# Side-chain replacements in a minibinder against endoribonuclease YbeY

Target, YbeY from Streptococcus mutans serotype c: MYIEMIDETNQVSEEIKNQTLDILEFAAQKTGKEDKEMAVTFVTNERSHELNLKYRDTNRPTDVISLEYKPESSLSFDEEDLADDPDLAEVLTEFDAYIGELFISVDKAREQAQEYGHSFEREMGFLAVHGFLHINGYDHYTPQEEKEMFSLQEEILDAYGLKR

Starting minibinder, 93 residues: MTTLQEIIATLEKIKADNPGNADVLQEMIQDVRDMDNSEDFSRETLQGHKRKLMKILEALRREVPGADPNDVQKVKRLSIAAIIDMPKYLDNQ

Structure prediction before any mutation:
């Protein structure tokens, strides 16, 4: 899986960036997303607030924002459209490999780590896995799919010493 | 700020950093500005916006090879984010 990481805060250590990569590559392997692409952006509460208002119409910061990309939406192109425009076909193939983007608030992660009594590293790892599950739409499907994904979340966090 | 406005801002940065390509970048900026100013939310118009954003990314890579790869990748991310939002306008009609 290709994962782009953007640290807008300049506050995320290399160790946490590597942890986030490892966790998400493992989650991609377990969910059949090895050939996909995503982005993770570490943001401040101010930026999280802006994004949460824009995408969720919610006037407050939040811990993670998940933008899920579904190329089979009502705006999809068919093969006849693509046959007339080979530049479009190439970019569409690239976009179809994209599953979405996470925006993780570093400030909110620190607040929640203090509130819940666990490490900043653990909170950052939890938010990455949680956001990945949301990108893959598990909250909106069958209870069996949700149960399987929570089991995967626990397995991943346990493997990295981040389980509650 | 709308996601299309964020794309414009990123293209403006690329233009400032690459003055030899200013004409092609200004054309891209105007195309996105026209999308942002459009009040037509029909499926056909929104599909046209999606097509145009994808072609802008291809043209940016081909016509502005000196652009900072991080800025070009930001245009890609923002274009995908804009496309994610487009179906919401269909649901409200």
């Amino acid at each position: 899986m290709y994962i782009e990481m953007i640290d807008e805060t300049n506050q995320v250590s290399e160790e946490i960036k590597n942890q986030t990569l490892d966790i998400l590559e493992f989650a991609a392997q377990k969910t059949g997303k090895e050939d996909k692409e995503m982005a993770v952006t570490f943001v401040t509460n101010e930026r999280s607030h802006e994004l949460n208002l824009k995408y969720r119409d919610t006037n407050r910061p939040t811990d993670v924002i998940s933008l899920e990309y579904k190329p089979e939406s009502s705006l999809s192109f068919d093969e006849e459209d693509l046959a007339d425009d080979p530049d479009l076909a190439e970019v569409l193939t690239e976009f179809d490999a994209y599953i979405g983007e996470l925006f993780i608030s570093v400030d909110k992660a620190r607040e929640q780590a203090q509130e819940y009594g666990h490490s900043f590293e653990r909170e950052m790892g939890f938010l990455a896995v949680h956001g990945f599950l949301h990108i893959n739409g598990y909250d909106h499907y069958t209870p069996q799919e949700e149960k399987e994904m929570f089991s995967l979340q626990e397995e991943i966090l346990d493997a990295y010493g981040l389980k509650r | 700020m709308t996601t299309l406005q964020e794309i414009i801002a990123t293209l403006e940065k690329i233009k400032a950093d690459n003055p030899g390509n200013a004409d092609v970048l200004q054309e891209m900026i105007q195309d996105v500005r026209d999308m942002d100013n459009s009040e037509d939310f029909s499926r056909e118009t929104l599909q046209g916006h999606k097509r145009k954003l994808m072609k802008i990314l291809e043209a940016l890579r081909r016509e502005v090879p000196g652009a900072d790869p991080n800025d070009v990748q930001k245009v890609k991310r923002l274009s995908i984010a804009a496309i994610i939002d487009m179906p919401k306008y269909l649901d409200n009609q």

The binder met the target mainly through its helices 3 and 4. They covered a hydrophobic surface formed by target Tyr69, Leu75, Phe77, Leu88, Val91, Leu92, Phe95 and Tyr98, bordered by acidic residues including Glu4, Glu37, Asp87 and Glu94. From helix 1, binder Glu6 reached target Arg47 and Lys54.

All structures and outcomes described here were predicted by computation and assessed at the interface, not measured.

## Trial 1: Q47E and E58A

Together, the helix 3 replacements Q47E and E58A were predicted to boost binding over the starting design. Binder Glu58 had lain against target Val91 and Asp87, placing like charges close together. Alanine still touched that aspartate but carried no charge. Binder Gln47 had contacted target Phe77 and the Ser76 backbone, whereas the glutamate found no lasting partner.

Relief of repulsion was a plausible explanation, although neither replacement was tested alone. This variant became the template, the running best on which trials were built.

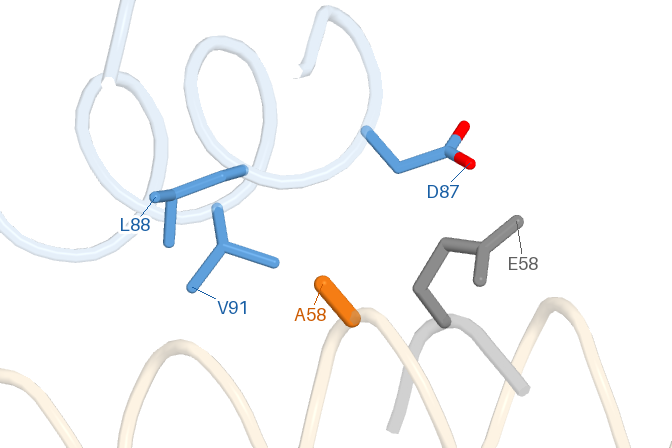
E58A beside target Asp87, Leu88 and Val91, with the old side chain in gray, the new one in orange and target residues in blue. These views use one predicted model apiece and draw its polar contacts as dashes; some don't hold up in repeat predictions, and the text doesn't count them.

## Trial 2: Q73V and I80M

With Q73V and I80M in helix 4, the design was expected to be a weaker binder than the template. Valine stayed against target Glu4 but could not reproduce the glutamine's hydrogen bond to it. Methionine retained target Phe95 and Tyr98 while losing Tyr69. The binder also shifted on the target and gave up salt bridges elsewhere, so the cost could not be assigned to either position. The template was kept.

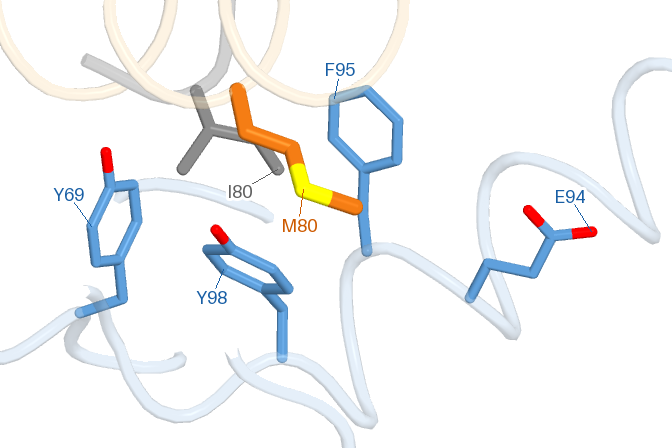
I80M with target Tyr69, Glu94, Phe95 and Tyr98.

## Trial 3: R51Y and Y89T

Combining R51Y in helix 3 with Y89T in helix 4 was predicted to diminish binding. Binder Arg51 had rested on target Phe77. Tyrosine preserved that contact, reached target Leu88, and hydrogen-bonded to Asp81 and the Asp78 backbone. Binder position 89 had no persistent target contact with either side chain. These local contacts did not explain the decline, and both replacements were dropped.

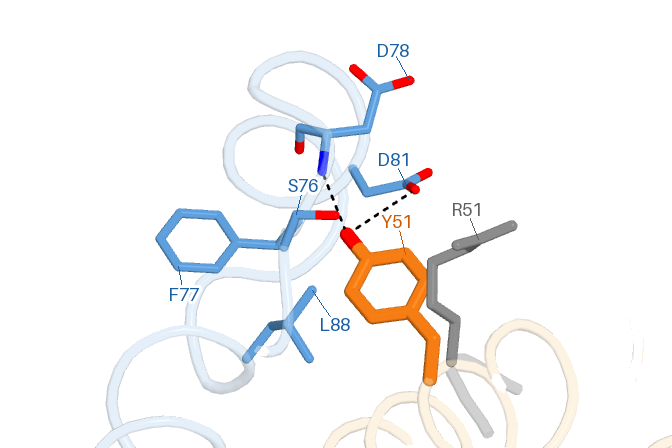
R51Y among target Ser76, Phe77, Asp78, Asp81 and Leu88.

## Trial 4: Q73K

The single replacement Q73K left predicted binding about the same. Lysine lay against target Glu4, as glutamine had, but lost the hydrogen bond and formed no salt bridge in its place. Simply putting a positive charge near this acid appeared insufficient, and the template retained glutamine.

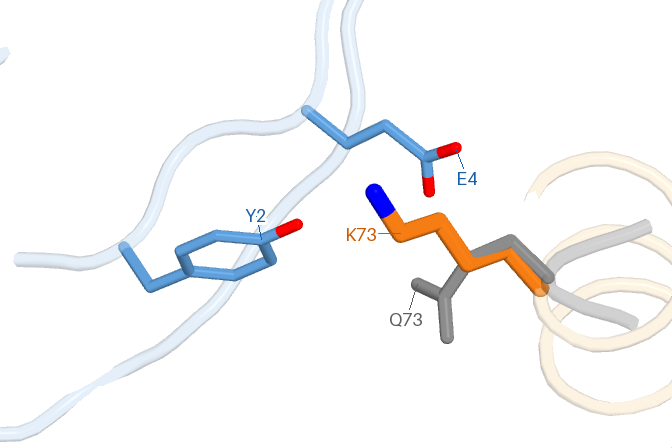
Q73K next to target Tyr2 and Glu4.

## Trial 5: K50G and M54I

The variant carrying K50G and M54I in helix 3 was expected to bind more weakly. Binder Lys50 had touched target Ser74, while glycine only grazed Leu75. Binder Met54 had nestled among target Leu75, Phe77, Val91, Leu92 and Phe95, and the shorter, branched isoleucine no longer reached Leu92. Poorer filling of this patch, glycine's tendency to destabilize helices, or both could have been responsible. Neither replacement was retained.

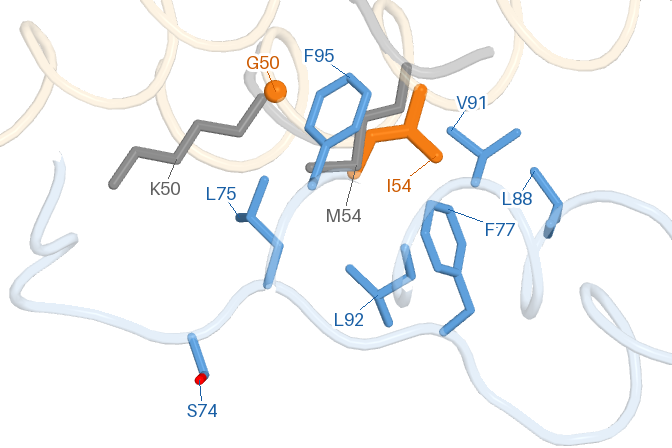
M54I and K50G with target Ser74, Leu75, Phe77, Leu88, Val91, Leu92 and Phe95.

## Trial 6: K55Y and R77N

Introducing K55Y in helix 3 and R77N in helix 4 was predicted to diminish binding sharply. Binder Lys55 had formed a salt bridge with target Asp81, which tyrosine exchanged for a hydrogen bond while adding contact with Phe77. Binder Arg77 had paired with target Glu4 and Glu101 and leaned on Ile6, but asparagine scarcely reached that surface. Removing positive partners from such an acidic site probably caused the large loss, though each replacement's share was unresolved. The template stood.

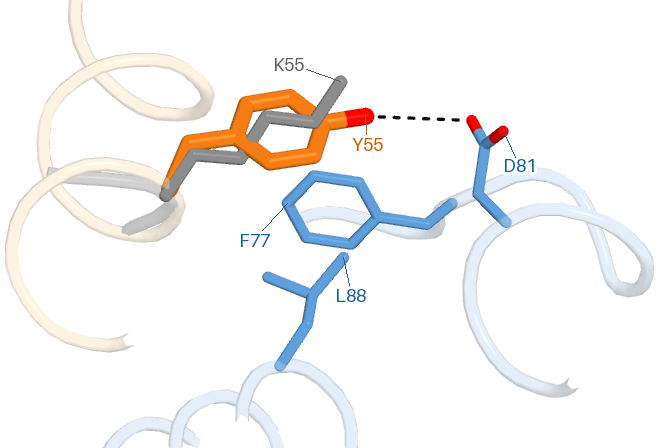
K55Y beside target Phe77, Asp81 and Leu88.

## Trial 7: M54Q and I80Q

The pair M54Q and I80Q yielded what was expected to be a weaker binder. Both glutamines preserved much of the original packing, but binder position 54 lost target Leu75 and binder position 80 lost target Tyr69. Polar amides are costly to remove from water, and this largely hydrophobic surface probably offered little compensation. The pair was set aside.

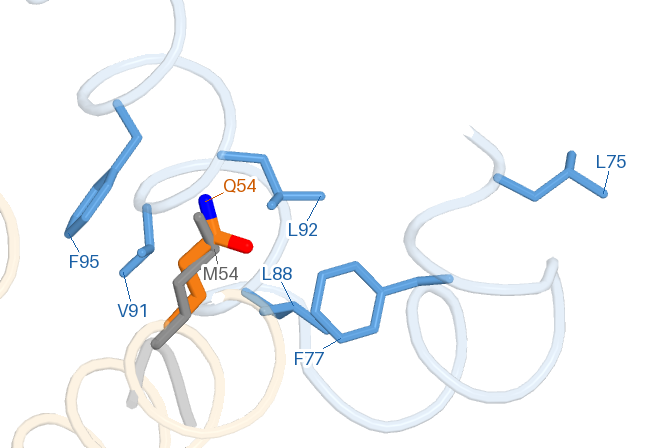
M54Q among target Leu75, Phe77, Leu88, Val91, Leu92 and Phe95.

## Trial 8: Q73Y and I80Y

With Q73Y and I80Y, the design was expected to bind about as well as the template. Binder Tyr73 spread across target Tyr2, Glu4 and Ala39, hydrogen-bonding to Glu37 instead of Glu4. Binder Tyr80 lost target Tyr69 but gained a hydrogen bond to the Phe95 backbone. Nearby, the salt bridge between binder Arg77 and target Glu4 disappeared. Gains and losses may have cancelled, and the template was unchanged.

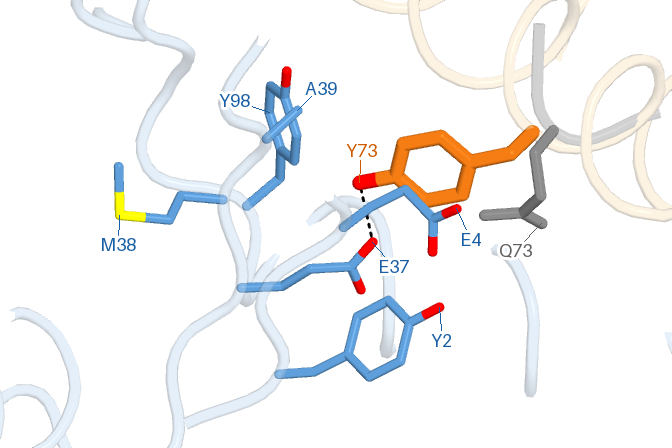
Q73Y with target Tyr2, Glu4, Glu37, Met38, Ala39 and Tyr98.

## Trial 9: A58M

On its own, A58M was predicted to diminish binding. Alanine had touched target Asp87, and methionine extended to target Asp85 and Leu88 as well. However, binder Leu57 lost target Val91, and binder Arg77 lost its salt bridge to target Glu101. Extra bulk at this acidic edge may have disturbed the fit elsewhere, so alanine stayed.

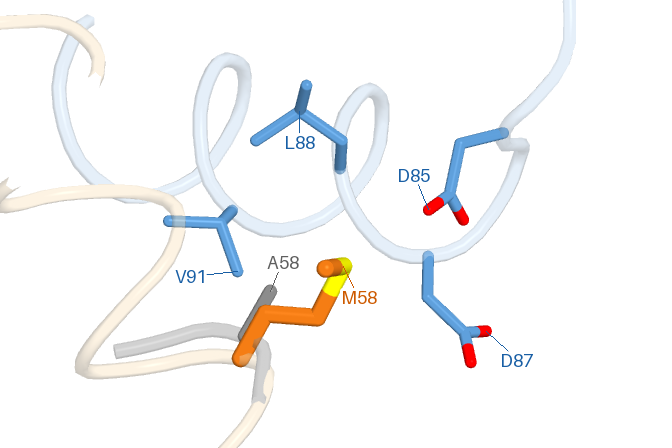
A58M beside target Asp85, Asp87, Leu88 and Val91.

## Trial 10: K50S and Q73R

The replacements K50S and Q73R were predicted to boost binding slightly. Binder Ser50 gave up the lysine's contact with target Ser74 and only brushed Leu75. Binder Arg73 turned the glutamine's hydrogen bond with target Glu4 into a salt bridge, which lysine had not achieved in trial 4. Arginine's reach and broad charged group may have suited that acid better, but its effect was not separated from the serine's. Both replacements entered the template.

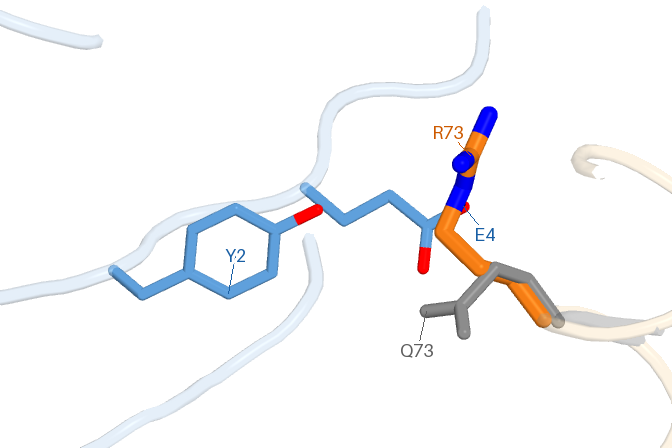
Q73R next to target Tyr2 and Glu4.

## Trial 11: K55L and L57V

A design bearing K55L and L57V in helix 3 was expected to be a much weaker binder than the updated template. Binder Leu55 kept target Leu88 but lost the lysine's contact with Phe77 and its salt bridge to Asp81. Binder Val57 still touched target Val91 and Phe95, despite its smaller size. As in trial 6, a large decline accompanied removal of the lysine, suggesting that its charge mattered, although neither trial isolated it. The variant was discarded.

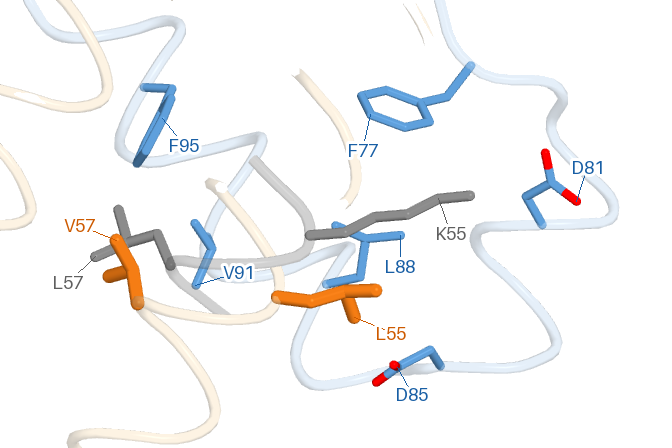
K55L and L57V with target Phe77, Asp81, Asp85, Leu88, Val91 and Phe95.

## Trial 12: I80R

The replacement I80R was predicted to diminish binding. Arginine maintained contact with target Tyr69 and Phe95 and hydrogen-bonded to the backbones of Lys70 and Phe95, but lost Tyr98. Binder Glu6 also lost its salt bridges. The aromatic cluster seemed to suit a compact hydrophobic side chain better than a long charged one, and isoleucine remained in the template.

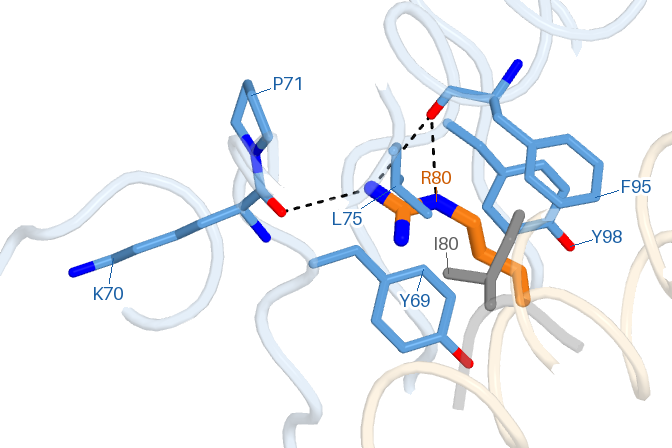
I80R among target Tyr69, Lys70, Pro71, Leu75, Phe95 and Tyr98.

## Trial 13: T3A

In helix 1, T3A made no appreciable difference to predicted binding. The threonine's hydrogen bond to target Lys54 vanished, leaving only a glancing contact, while the backbone of binder Met1 bonded to that lysine instead. This peripheral interaction appeared easy to substitute. The template kept threonine.

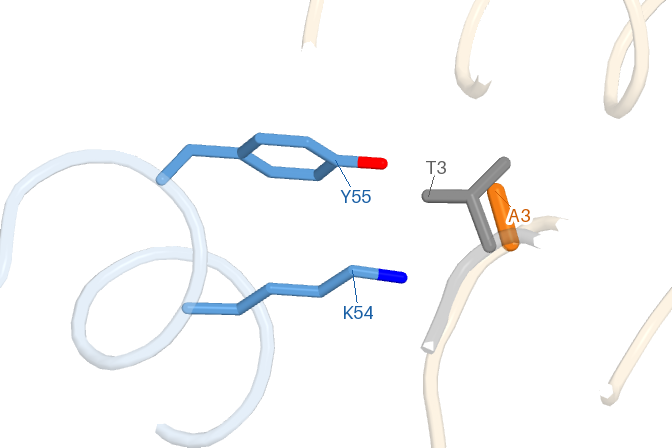
T3A beside target Lys54 and Tyr55.

## Trial 14: P87R

With P87R in helix 4, the design was expected to be a stronger binder. Proline had made no sustained target contact in the template. Arginine reached a target loop, forming a salt bridge with Glu72 and a hydrogen bond to the Lys70 backbone. Meanwhile, target Lys54 switched partners from binder Glu6 to binder Asp85. The loop contacts probably helped, and removing proline may also have steadied the helix. The replacement was carried forward.

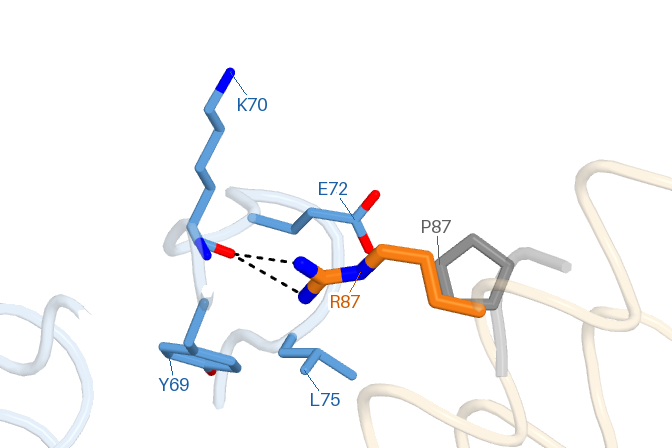
P87R with target Tyr69, Lys70, Glu72 and Leu75.

## The final design and what the predictions favored

The best design overall combined Q47E, K50S, E58A, Q73R and P87R, and was expected to be a far stronger binder than the start. Its interface was predicted with confidence.

Final sequence: MTTLQEIIATLEKIKADNPGNADVLQEMIQDVRDMDNSEDFSRETLEGHSRKLMKILAALRREVPGADPNDVRKVKRLSIAAIIDMRKYLDNQ

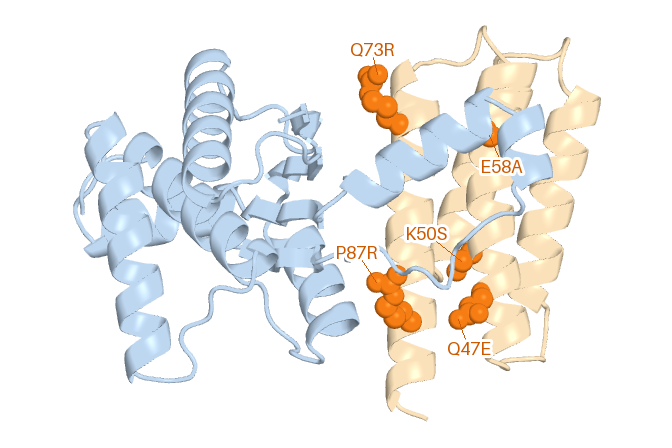
The whole final complex, with the target in pale blue, the binder in pale orange and side chains that differ from the start as orange spheres.

The predictions favored a hydrophobic centre, with binder Met54, Leu57, Ile80, Ile83 and Ile84 covering the surface around target Tyr69, Phe77, Val91 and Phe95. Around it, they favored long positive side chains that actually reached an acid: binder Lys55 to target Asp81, binder Arg73 and Arg77 to target Glu4, and binder Arg87 to target Glu72. Of these charges, only the benefit of Arg87 was isolated. Binder position 58 fared best with small, neutral alanine.

The predictions argued against an acidic or bulky residue at binder position 58 and against arginine at 80. On the evidence of paired replacements, they also disfavored polar amides in the hydrophobic centre and, most strongly, changes that removed the positive charge at binder position 55 or 77.